Substitutions in a minibinder against a Desulfovibrionaceae N-acetyltransferase domain-containing protein

Target sequence: MRLVPFEPAHLERLELREFDRLGVVGLGDGRDLGRLAEFYARSGPAFTVLVRGCVAACAGVAVQPGATGNAWMFSGTLIGEQPVAVARAIRRGLEDIECEHGLTRIQTTAHHSLDLPPRWYAFLGFSREGLLRRLVGDDDYYLYARVR

Starting 93-residue binder: GSSDFFDDGFDFSEYLPDIDSSNLEDDIEDFIEDIKDDDSEVDIDFLAALLSEMIKRNPDYLERLIEILFKLGEEYGDTVAKVLAALLKYLAQ

Computed backbone of the complex, before any changes:
């Protein structure tokens, strides 16, 4: 298990494996995923977790003015081969980003219907701060943040 | 989505580590080494929940994980005791 710098191709490789295994589990239009990957690559620091040389997860922080970052993450089925190591690696990667970039706040959102796992977000150092009503159309989201 | 720890992109429903893998024991030891100095309730709970989910998906993990935890208890006694207590609480659910 190893961390490397994130590249857009890593996210495409991750989705392809997910589609090949899960069938109908999609992130929408594949062209949209490619544009999203390019945005994440240029928006701030990011890393890829490799398990046995293959992409298992991608995570990073889109940095905005004022020492605030917006965390994002995608994971695939390979995290299950070393779930304890992958969990540690993702938390360490976020801590390293926070320290290296002087971030005082890292935040993320999750759809309100996905009201868990709170243990994962807590392990990553996030606390729930509130409900963002109709953040995307009629969909409500919970706001999570880690603040130092 | 599930209220369980494996929702929203930390889902390993299709894969589990090899029961006899040296990676499993080494990975757990590395986690315990990271947390041993402060025994964070959040970190202990997270590890216990992760191990409990492995056992729920394949009960054959129970014997191996208990063996690993007893072995690590020789060096990391207090931390391992807390992990084991939390694990047993999750398994009783």
């Amino acid at each position: 298990m190893r961390l490397v710098p994130f590249e857009p191709a890593h996210l495409e490789r991750l989705e392809l494996r997910e589609f090949d295994r899960l069938g109908v589990v999609g992130l929408g239009d594949g062209r949209d995923l490619g544009r999203l990957a390019e945005f994440y690559a240029r928006s701030g620091p990011a890393f890829t977790v490799l398990v046995r040389g293959c992409v298992a997860a991608c995570a990073g922080v889109a940095v905005q003015p004022g020492a605030t970052g917006n965390a994002w993450m995608f994971s695939g089925t390979l995290i299950g081969e070393q779930p304890v190591a992958v969990a540690r690696a993702i938390r360490r990667g976020l801590e390293d980003i926070e320290c290296e970039h002087g971030l005082t706040r890292i935040q993320t959102t999750a759809h309100h219907s996905l009201d868990l796992p709170p243990r994962w977000y807590a392990f990553l150092g996030f606390s729930r701060e509130g409900l963002l009503r109709r953040l995307v159309g009629d969909d409500d989201y919970y706001l999570y943040a880690r603040v130092r | 989505g599930s209220s369980d720890f494996f929702d929203d992109g930390f889902d390993f429903s299709e894969y589990l580590p090899d029961i006899d893998s040296s990676n499993l024991e080494d990975d757990i030891e590395d986690f315990i080494e990271d947390i041993k100095d402060d025994d964070s309730e959040v970190d202990i709970d997270f590890l216990a929940a992760l191990l409990s989910e492995m056992i729920k998906r394949n009960p054959d993990y129970l014997e191996r994980l208990i063996e690993i935890l007893f072995k690590l208890g020789e060096e990391y006694g207090d931390t391992v005791a807390k992990v084991l207590a939390a694990l047993l609480k999750y398994l009783a659910q």

All structures and outcomes here come from computation, and no affinity was measured.

1. The first mutant combined Y15N and D30Y. Y15, in the binder's N-terminal loop, had packed against target T77, G80 and E81, while D30 in helix 1 formed a salt bridge with target R88. With this pair, binding was expected to increase over the starting design, and the mutant became the baseline. In a shifted pose, N15 hydrogen-bonded to the backbone of target T77 and made a backbone-to-backbone bond with E81, while Y30 packed on R88. A small amide may suit this exposed backbone, although neither substitution was tested alone.

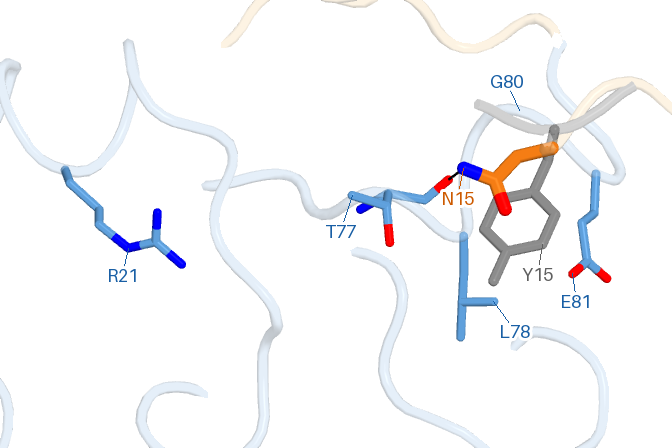
Y15N beside target T77, G80 and E81, with the old side chain gray, the new one orange and target residues blue. Dashes in these pictures mark polar contacts in a single prediction; a bond that most other predictions lack is treated as absent in the text.

2. P17Y and L50T altered a loop proline resting on target E81 and P83 and a helix 2 leucine resting on target P83 and V84. Predicted binding was greatly diminished. The binder shifted, Y17 found no lasting contact, T50 only grazed V84, and binder N15 and D27 lost their hydrogen bonds to the target. Removing both a rigid ring and a long nonpolar side chain probably loosened the fit around P83.

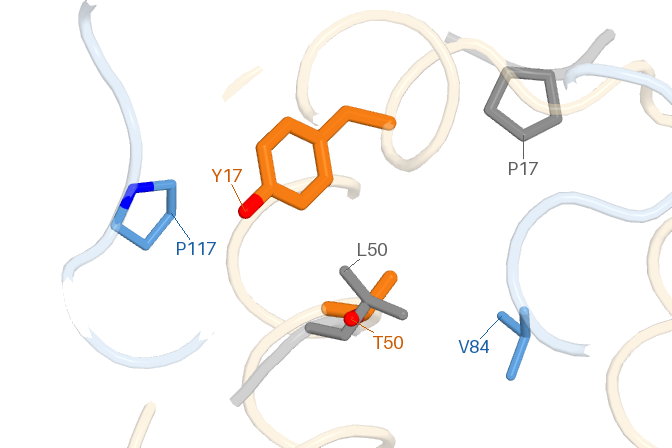
P17Y and L50T, with target V84 and P117.

3. L16V shortened a loop residue that brushed target G80 and E81, and D45R reversed a helix 2 charge paired with target R119. This binder was predicted to fall far short of the baseline. The pose moved, leaving V16 lightly touching G80 and R45 lightly touching R119. Repulsion between the two arginines was a plausible cause, though the valine may also have contributed.

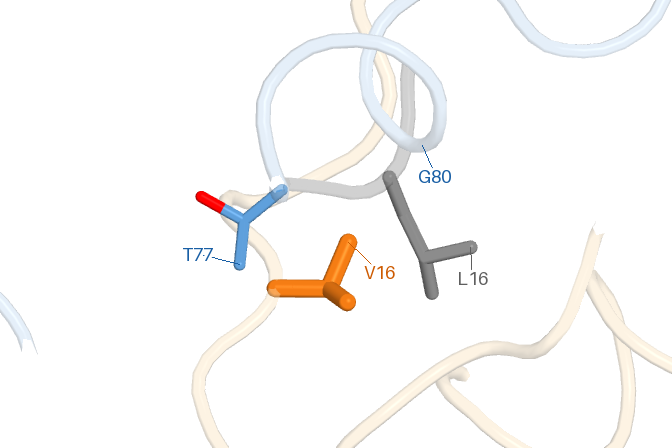
L16V, with target T77 and G80.

4. F5G and D27G removed two side chains. In the baseline, loop residue F5 lay against target I79, A87 and W120, and D27 in helix 1 hydrogen-bonded to target Q82 while packing on V84 and A85. On this prediction, the pair would make binding much weaker. No reliable pose emerged, so new contacts could not be read. Glycine offers no side-chain packing and tends to destabilize helices, and either effect could have mattered.

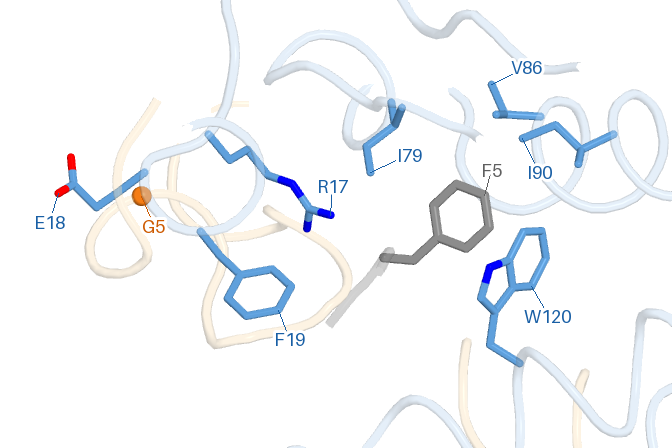
F5G on the baseline pose, with target I79, V86 and W120.

5. I28A and D34E both fell in helix 1, where I28 had grazed target V84 and D34 had formed a salt bridge with target R88. Binding was expected to decrease sharply. The binder adopted a different pose, with A28 making no persistent contact and E34 lying on V84 instead of pairing with R88. Preserving the charge did not preserve the salt bridge, and the smaller alanine may have weakened the binder's own packing.

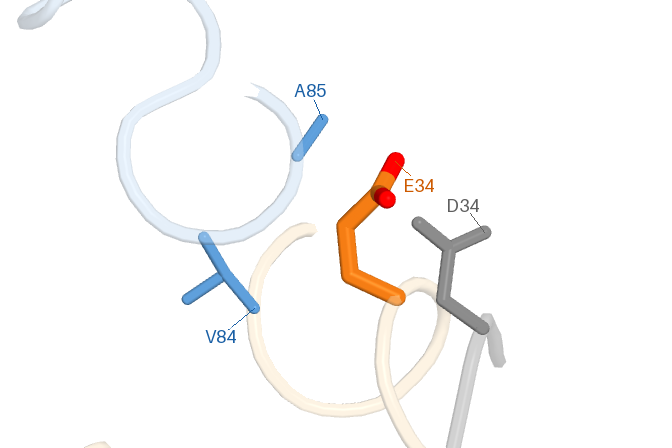
D34E, with target V84 and A85.

6. F5P and F6I replaced neighboring loop phenylalanines, the first seated on target I79, A87 and W120, the second just reaching target R17. Modelled binding dropped steeply. After a shift in pose, P5 only skimmed target A71 and T109, and I6 skimmed M73 and T109. Proline restricts the backbone and cannot reach as far as phenylalanine, which may explain why it left the nonpolar patch.

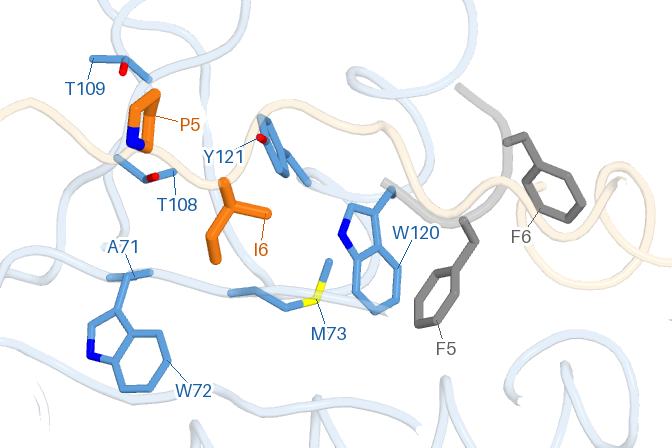
F5P and F6I, with target A71, M73, T109 and W120.

7. S3I and D27L exchanged polar residues for hydrophobic ones. Loop residue S3 had made glancing contacts with target R17, D20, M73, S75, W120 and Y121, and D27 had bonded to target Q82 beside V84 and A85. The mutant was predicted to underperform the baseline badly. It gave no trustworthy pose. Leucine, like glycine earlier, could not supply the hydrogen bond to Q82, but crowding by I3 was also possible.

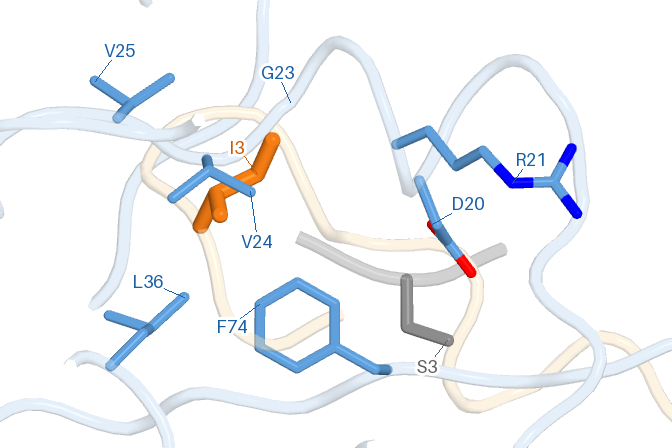
S3I on the baseline pose, with target D20, R21 and F74.

8. L16V was next paired with F46L. L16 had lightly touched target G80 and E81, whereas F46 in helix 2 packed against target A87, R119, W120 and F123. According to the prediction, binding would be far weaker. L46 retained three of those partners but lost A87, V16 had no steady contact, and the shifted pose cost binder N15 its bond to target T77. Leucine probably filled this aromatic-lined site less completely, although L16V had also appeared in another poorly ranked mutant.

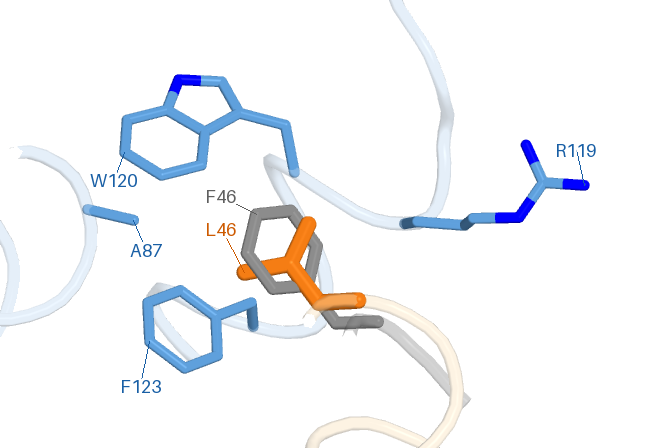
F46L, with target A87, R119, W120 and F123.

9. N15Y restored the original tyrosine, and P17K accompanied it. N15 had bonded to the target backbone at T77 and E81, and P17 had rested on target E81 and P83. Binding was expected to decrease relative to the baseline. The pose shifted, Y15 packed on target R17, T77 and I79, and K17 held no contact. Binder F12 and L16 gained packing on P83, but this apparently did not compensate for the lost hydrogen bonds and proline contacts.

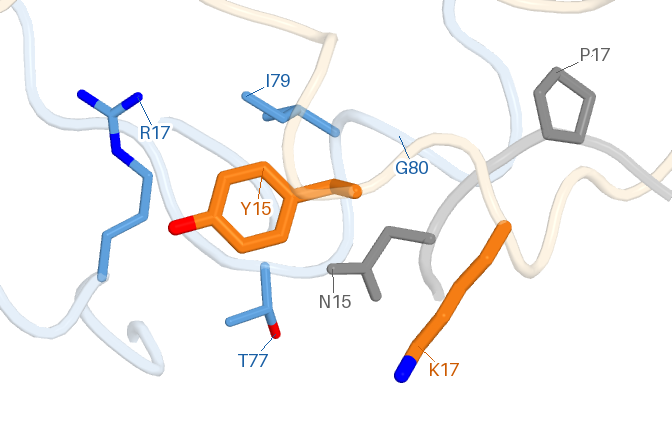
N15Y and P17K, with target R17, T77, I79 and G80.

10. F46L and L47V trimmed adjacent helix 2 residues, one packed on target A87, R119, W120 and F123, the other on target V84. Computed binding was strongly diminished. The complex could not be placed with confidence. Shrinking both side chains probably left the central hydrophobic surface underfilled, and valine is also less favorable in a helix than leucine.

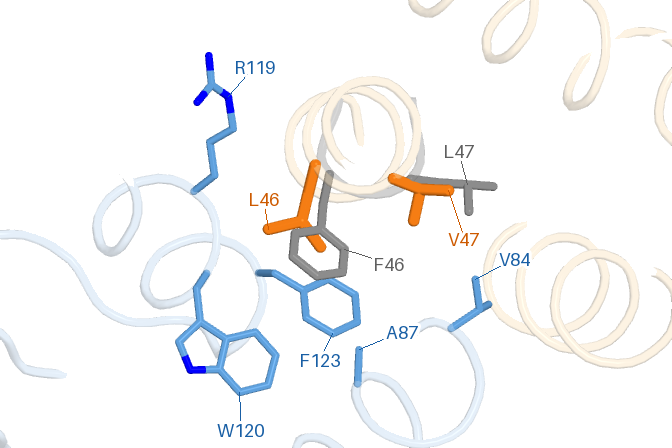
F46L and L47V on the baseline pose, with target V84, A87, W120 and F123.

11. D4S and A49Y changed two lightly engaged residues, loop D4 near target R17 and P117, and helix 2 A49 near target R119. This binder was predicted to outperform the baseline and replaced it, carrying Y15N and D30Y along. In a shifted pose, S4 bonded through its backbone to target Y40 and packed on F74, while Y49 lay against target L116 and R119. The salt bridge from binder D45 to R119 disappeared. A broad ring over the leucine and the arginine's long side chain may have helped, as may the new loop attachment, but their contributions could not be separated.

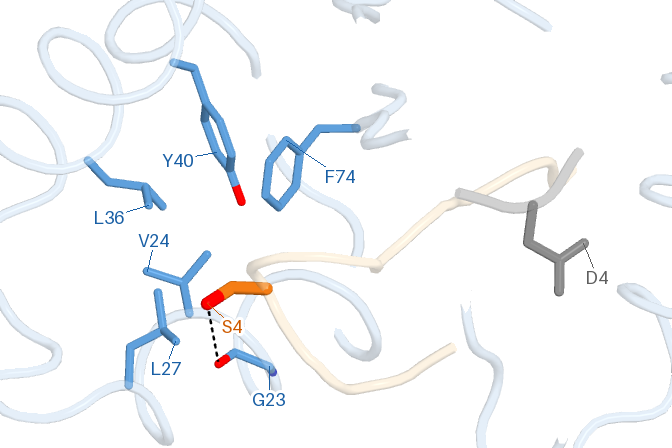
D4S, with target V24, L36, Y40 and F74.

12. D34E and F46L were tried together on the new baseline, where D34 paired with target R88 and F46 contacted target A87, R119, W120 and F123. The prediction was for much weaker binding. E34 kept the salt bridge this time, and L46 again lost only A87. These modest changes did not fully explain so large a drop. Still, F46L had now fared poorly with three different partners, suggesting that the phenylalanine's size and shape mattered.

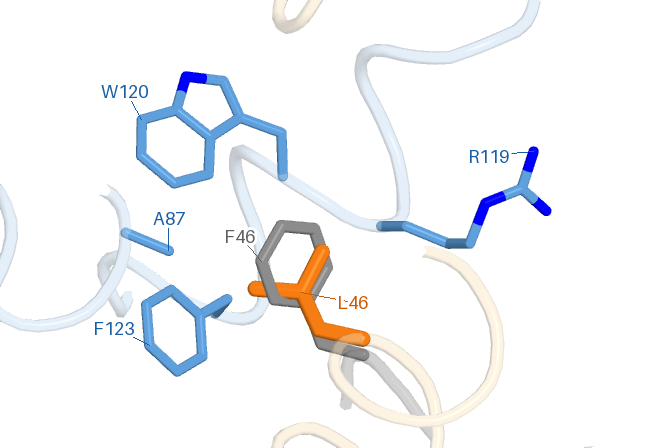
F46L, with target A87, R119, W120 and F123.

13. F10E and D11S lay in the loop, where F10 now covered target I79, P83, A87 and W120 and D11 packed on target R17. Binding was expected to fall below the baseline. The pose shifted, and S11 hydrogen-bonded to R17, but E10 made no stable contact. The likely cost was placing a carboxylate, which prefers water, where a ring had covered nonpolar surface.

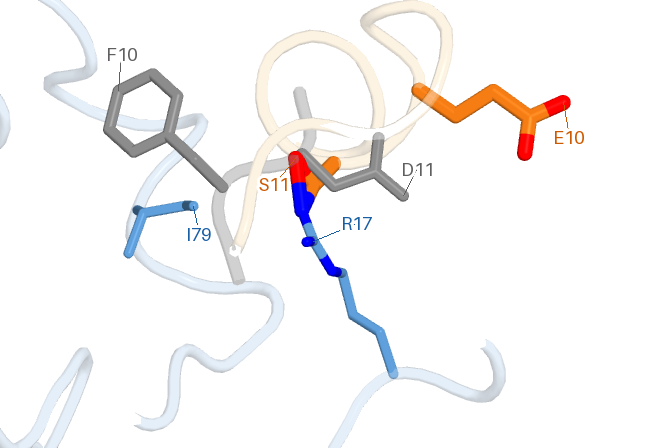
F10E and D11S, with target R17 and I79.

14. G9T enlarged a loop glycine whose backbone bonded to target S75, and L47S replaced a helix 2 leucine packed on target V84. Predicted binding was severely reduced. In the shifted complex, T9 merely brushed target M73 and S47 brushed V84 and R88. Binder F10 lost target I79, and N15 lost its bond to T77, although N23 gained one to E81. Threonine may have resisted a backbone shape open to glycine, while serine offered little hydrophobic packing.

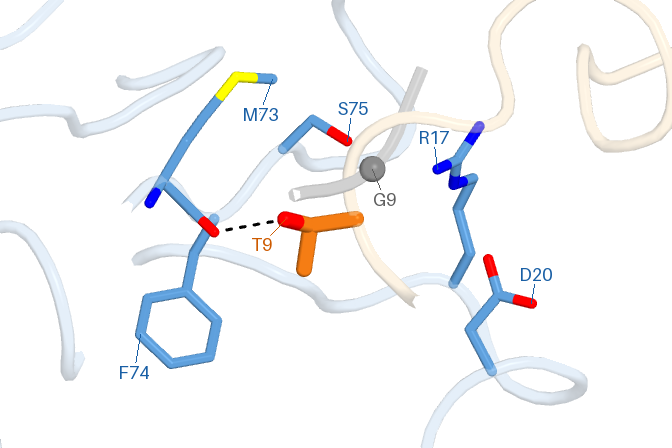
G9T, with target M73, F74 and S75.

15. F5K and D7L altered loop residues that, in this baseline, only grazed target W72 and F19, respectively. The mutant was predicted to roughly match the baseline and was not carried forward. K5 made a backbone-to-backbone hydrogen bond with target M73, L7 packed on M73, and binder D45 regained its salt bridge to target R119. These additions brought no clear gain. Position 5 was probably more tolerant now that F10 occupied the patch that F5 had covered.

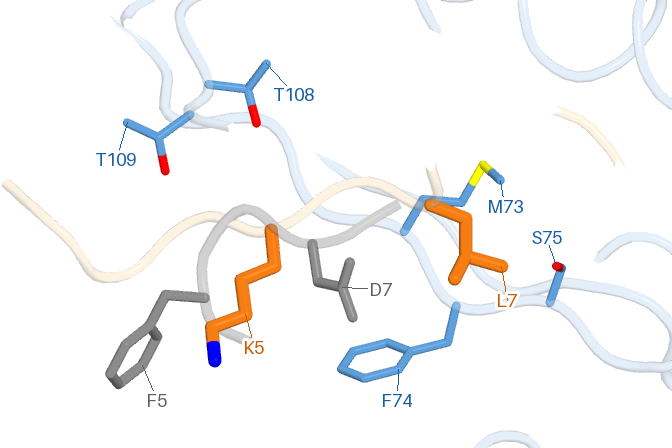
F5K and D7L, with target M73, F74 and S75.

16. F10L and F31N removed two aromatic rings, the loop's from target I79, P83, A87 and W120, and helix 1's from target V84, R88 and F123. On this prediction, binding would weaken greatly. The pose shifted, L10 packed only on target M73 and W120, and N31 kept V84 and bonded to the backbone of A85. Binder N15 also lost its bond to target T77. The new hydrogen bonds, including one from binder S4, seemingly could not replace the broad packing of the rings.

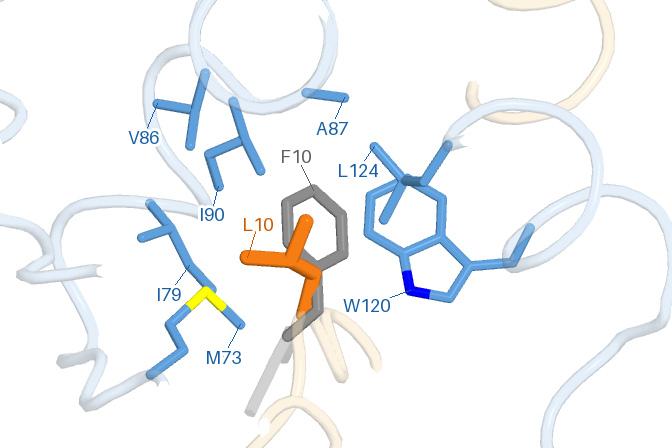
F10L, with target M73, I79, A87 and W120.

17. F10E and P17K replaced the loop residues covering target I79, P83, A87 and W120 and target E81 and P83, respectively. Binding was expected to decrease from the baseline. With the pose shifted, E10 barely reached target M73 and S75, K17 had no lasting contact, and binder N15 lost its bond to T77. Binder F5 gained packing on target A71, W72 and M73, but the charged side chains appeared poorly suited to the surfaces around P83.

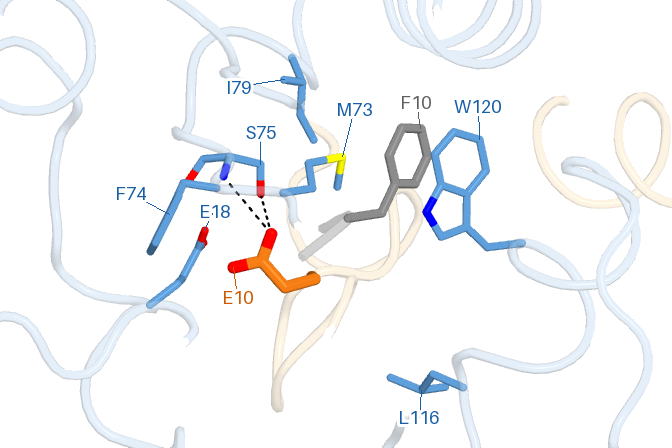
F10E, with target M73, S75, I79 and W120.

The best design overall was mutant 11, which carried D4S, Y15N, D30Y and A49Y. It had a confidently modelled interface and was predicted to bind better than the start.

Final sequence: GSSSFFDDGFDFSENLPDIDSSNLEDDIEYFIEDIKDDDSEVDIDFLAYLLSEMIKRNPDYLERLIEILFKLGEEYGDTVAKVLAALLKYLAQ

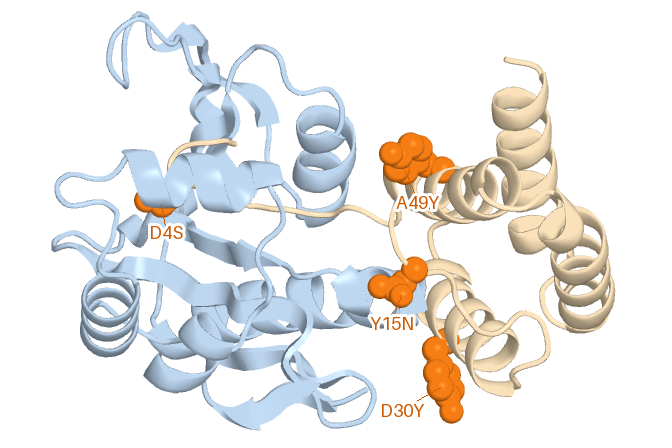
The final complex, with the target pale blue, the binder pale orange and the side chains that differ from the start as orange spheres.

The predictions favored broad hydrophobic cover of target I79, P83, V84, A87, W120 and F123. The binder supplied it with phenylalanines at 10, 31 and 46, leucines at 47 and 50, and proline at 17. Around this center, they favored aspartate at 27 for target Q82, aspartate at 34 for R88, and a loop able to hydrogen-bond to the target through G9 and N15. Binder D43 also paired with target R91, but was never varied. Serine at 4 and an aromatic ring at 49, facing target L116 and R119, were favored together. Y30 arrived with N15 and made no firm contact in the final model, so its value remained uncertain.

The predictions argued against smaller or polar side chains in the hydrophobic center, charges at binder 10 or 17, a branched residue at 9, and an arginine at 45 facing target R119. Even the conservative L16V, D34E and F46L appeared only in mutants predicted to bind far worse. Because every mutant carried two substitutions, these preferences were inferences, firmest where a position behaved alike with different partners.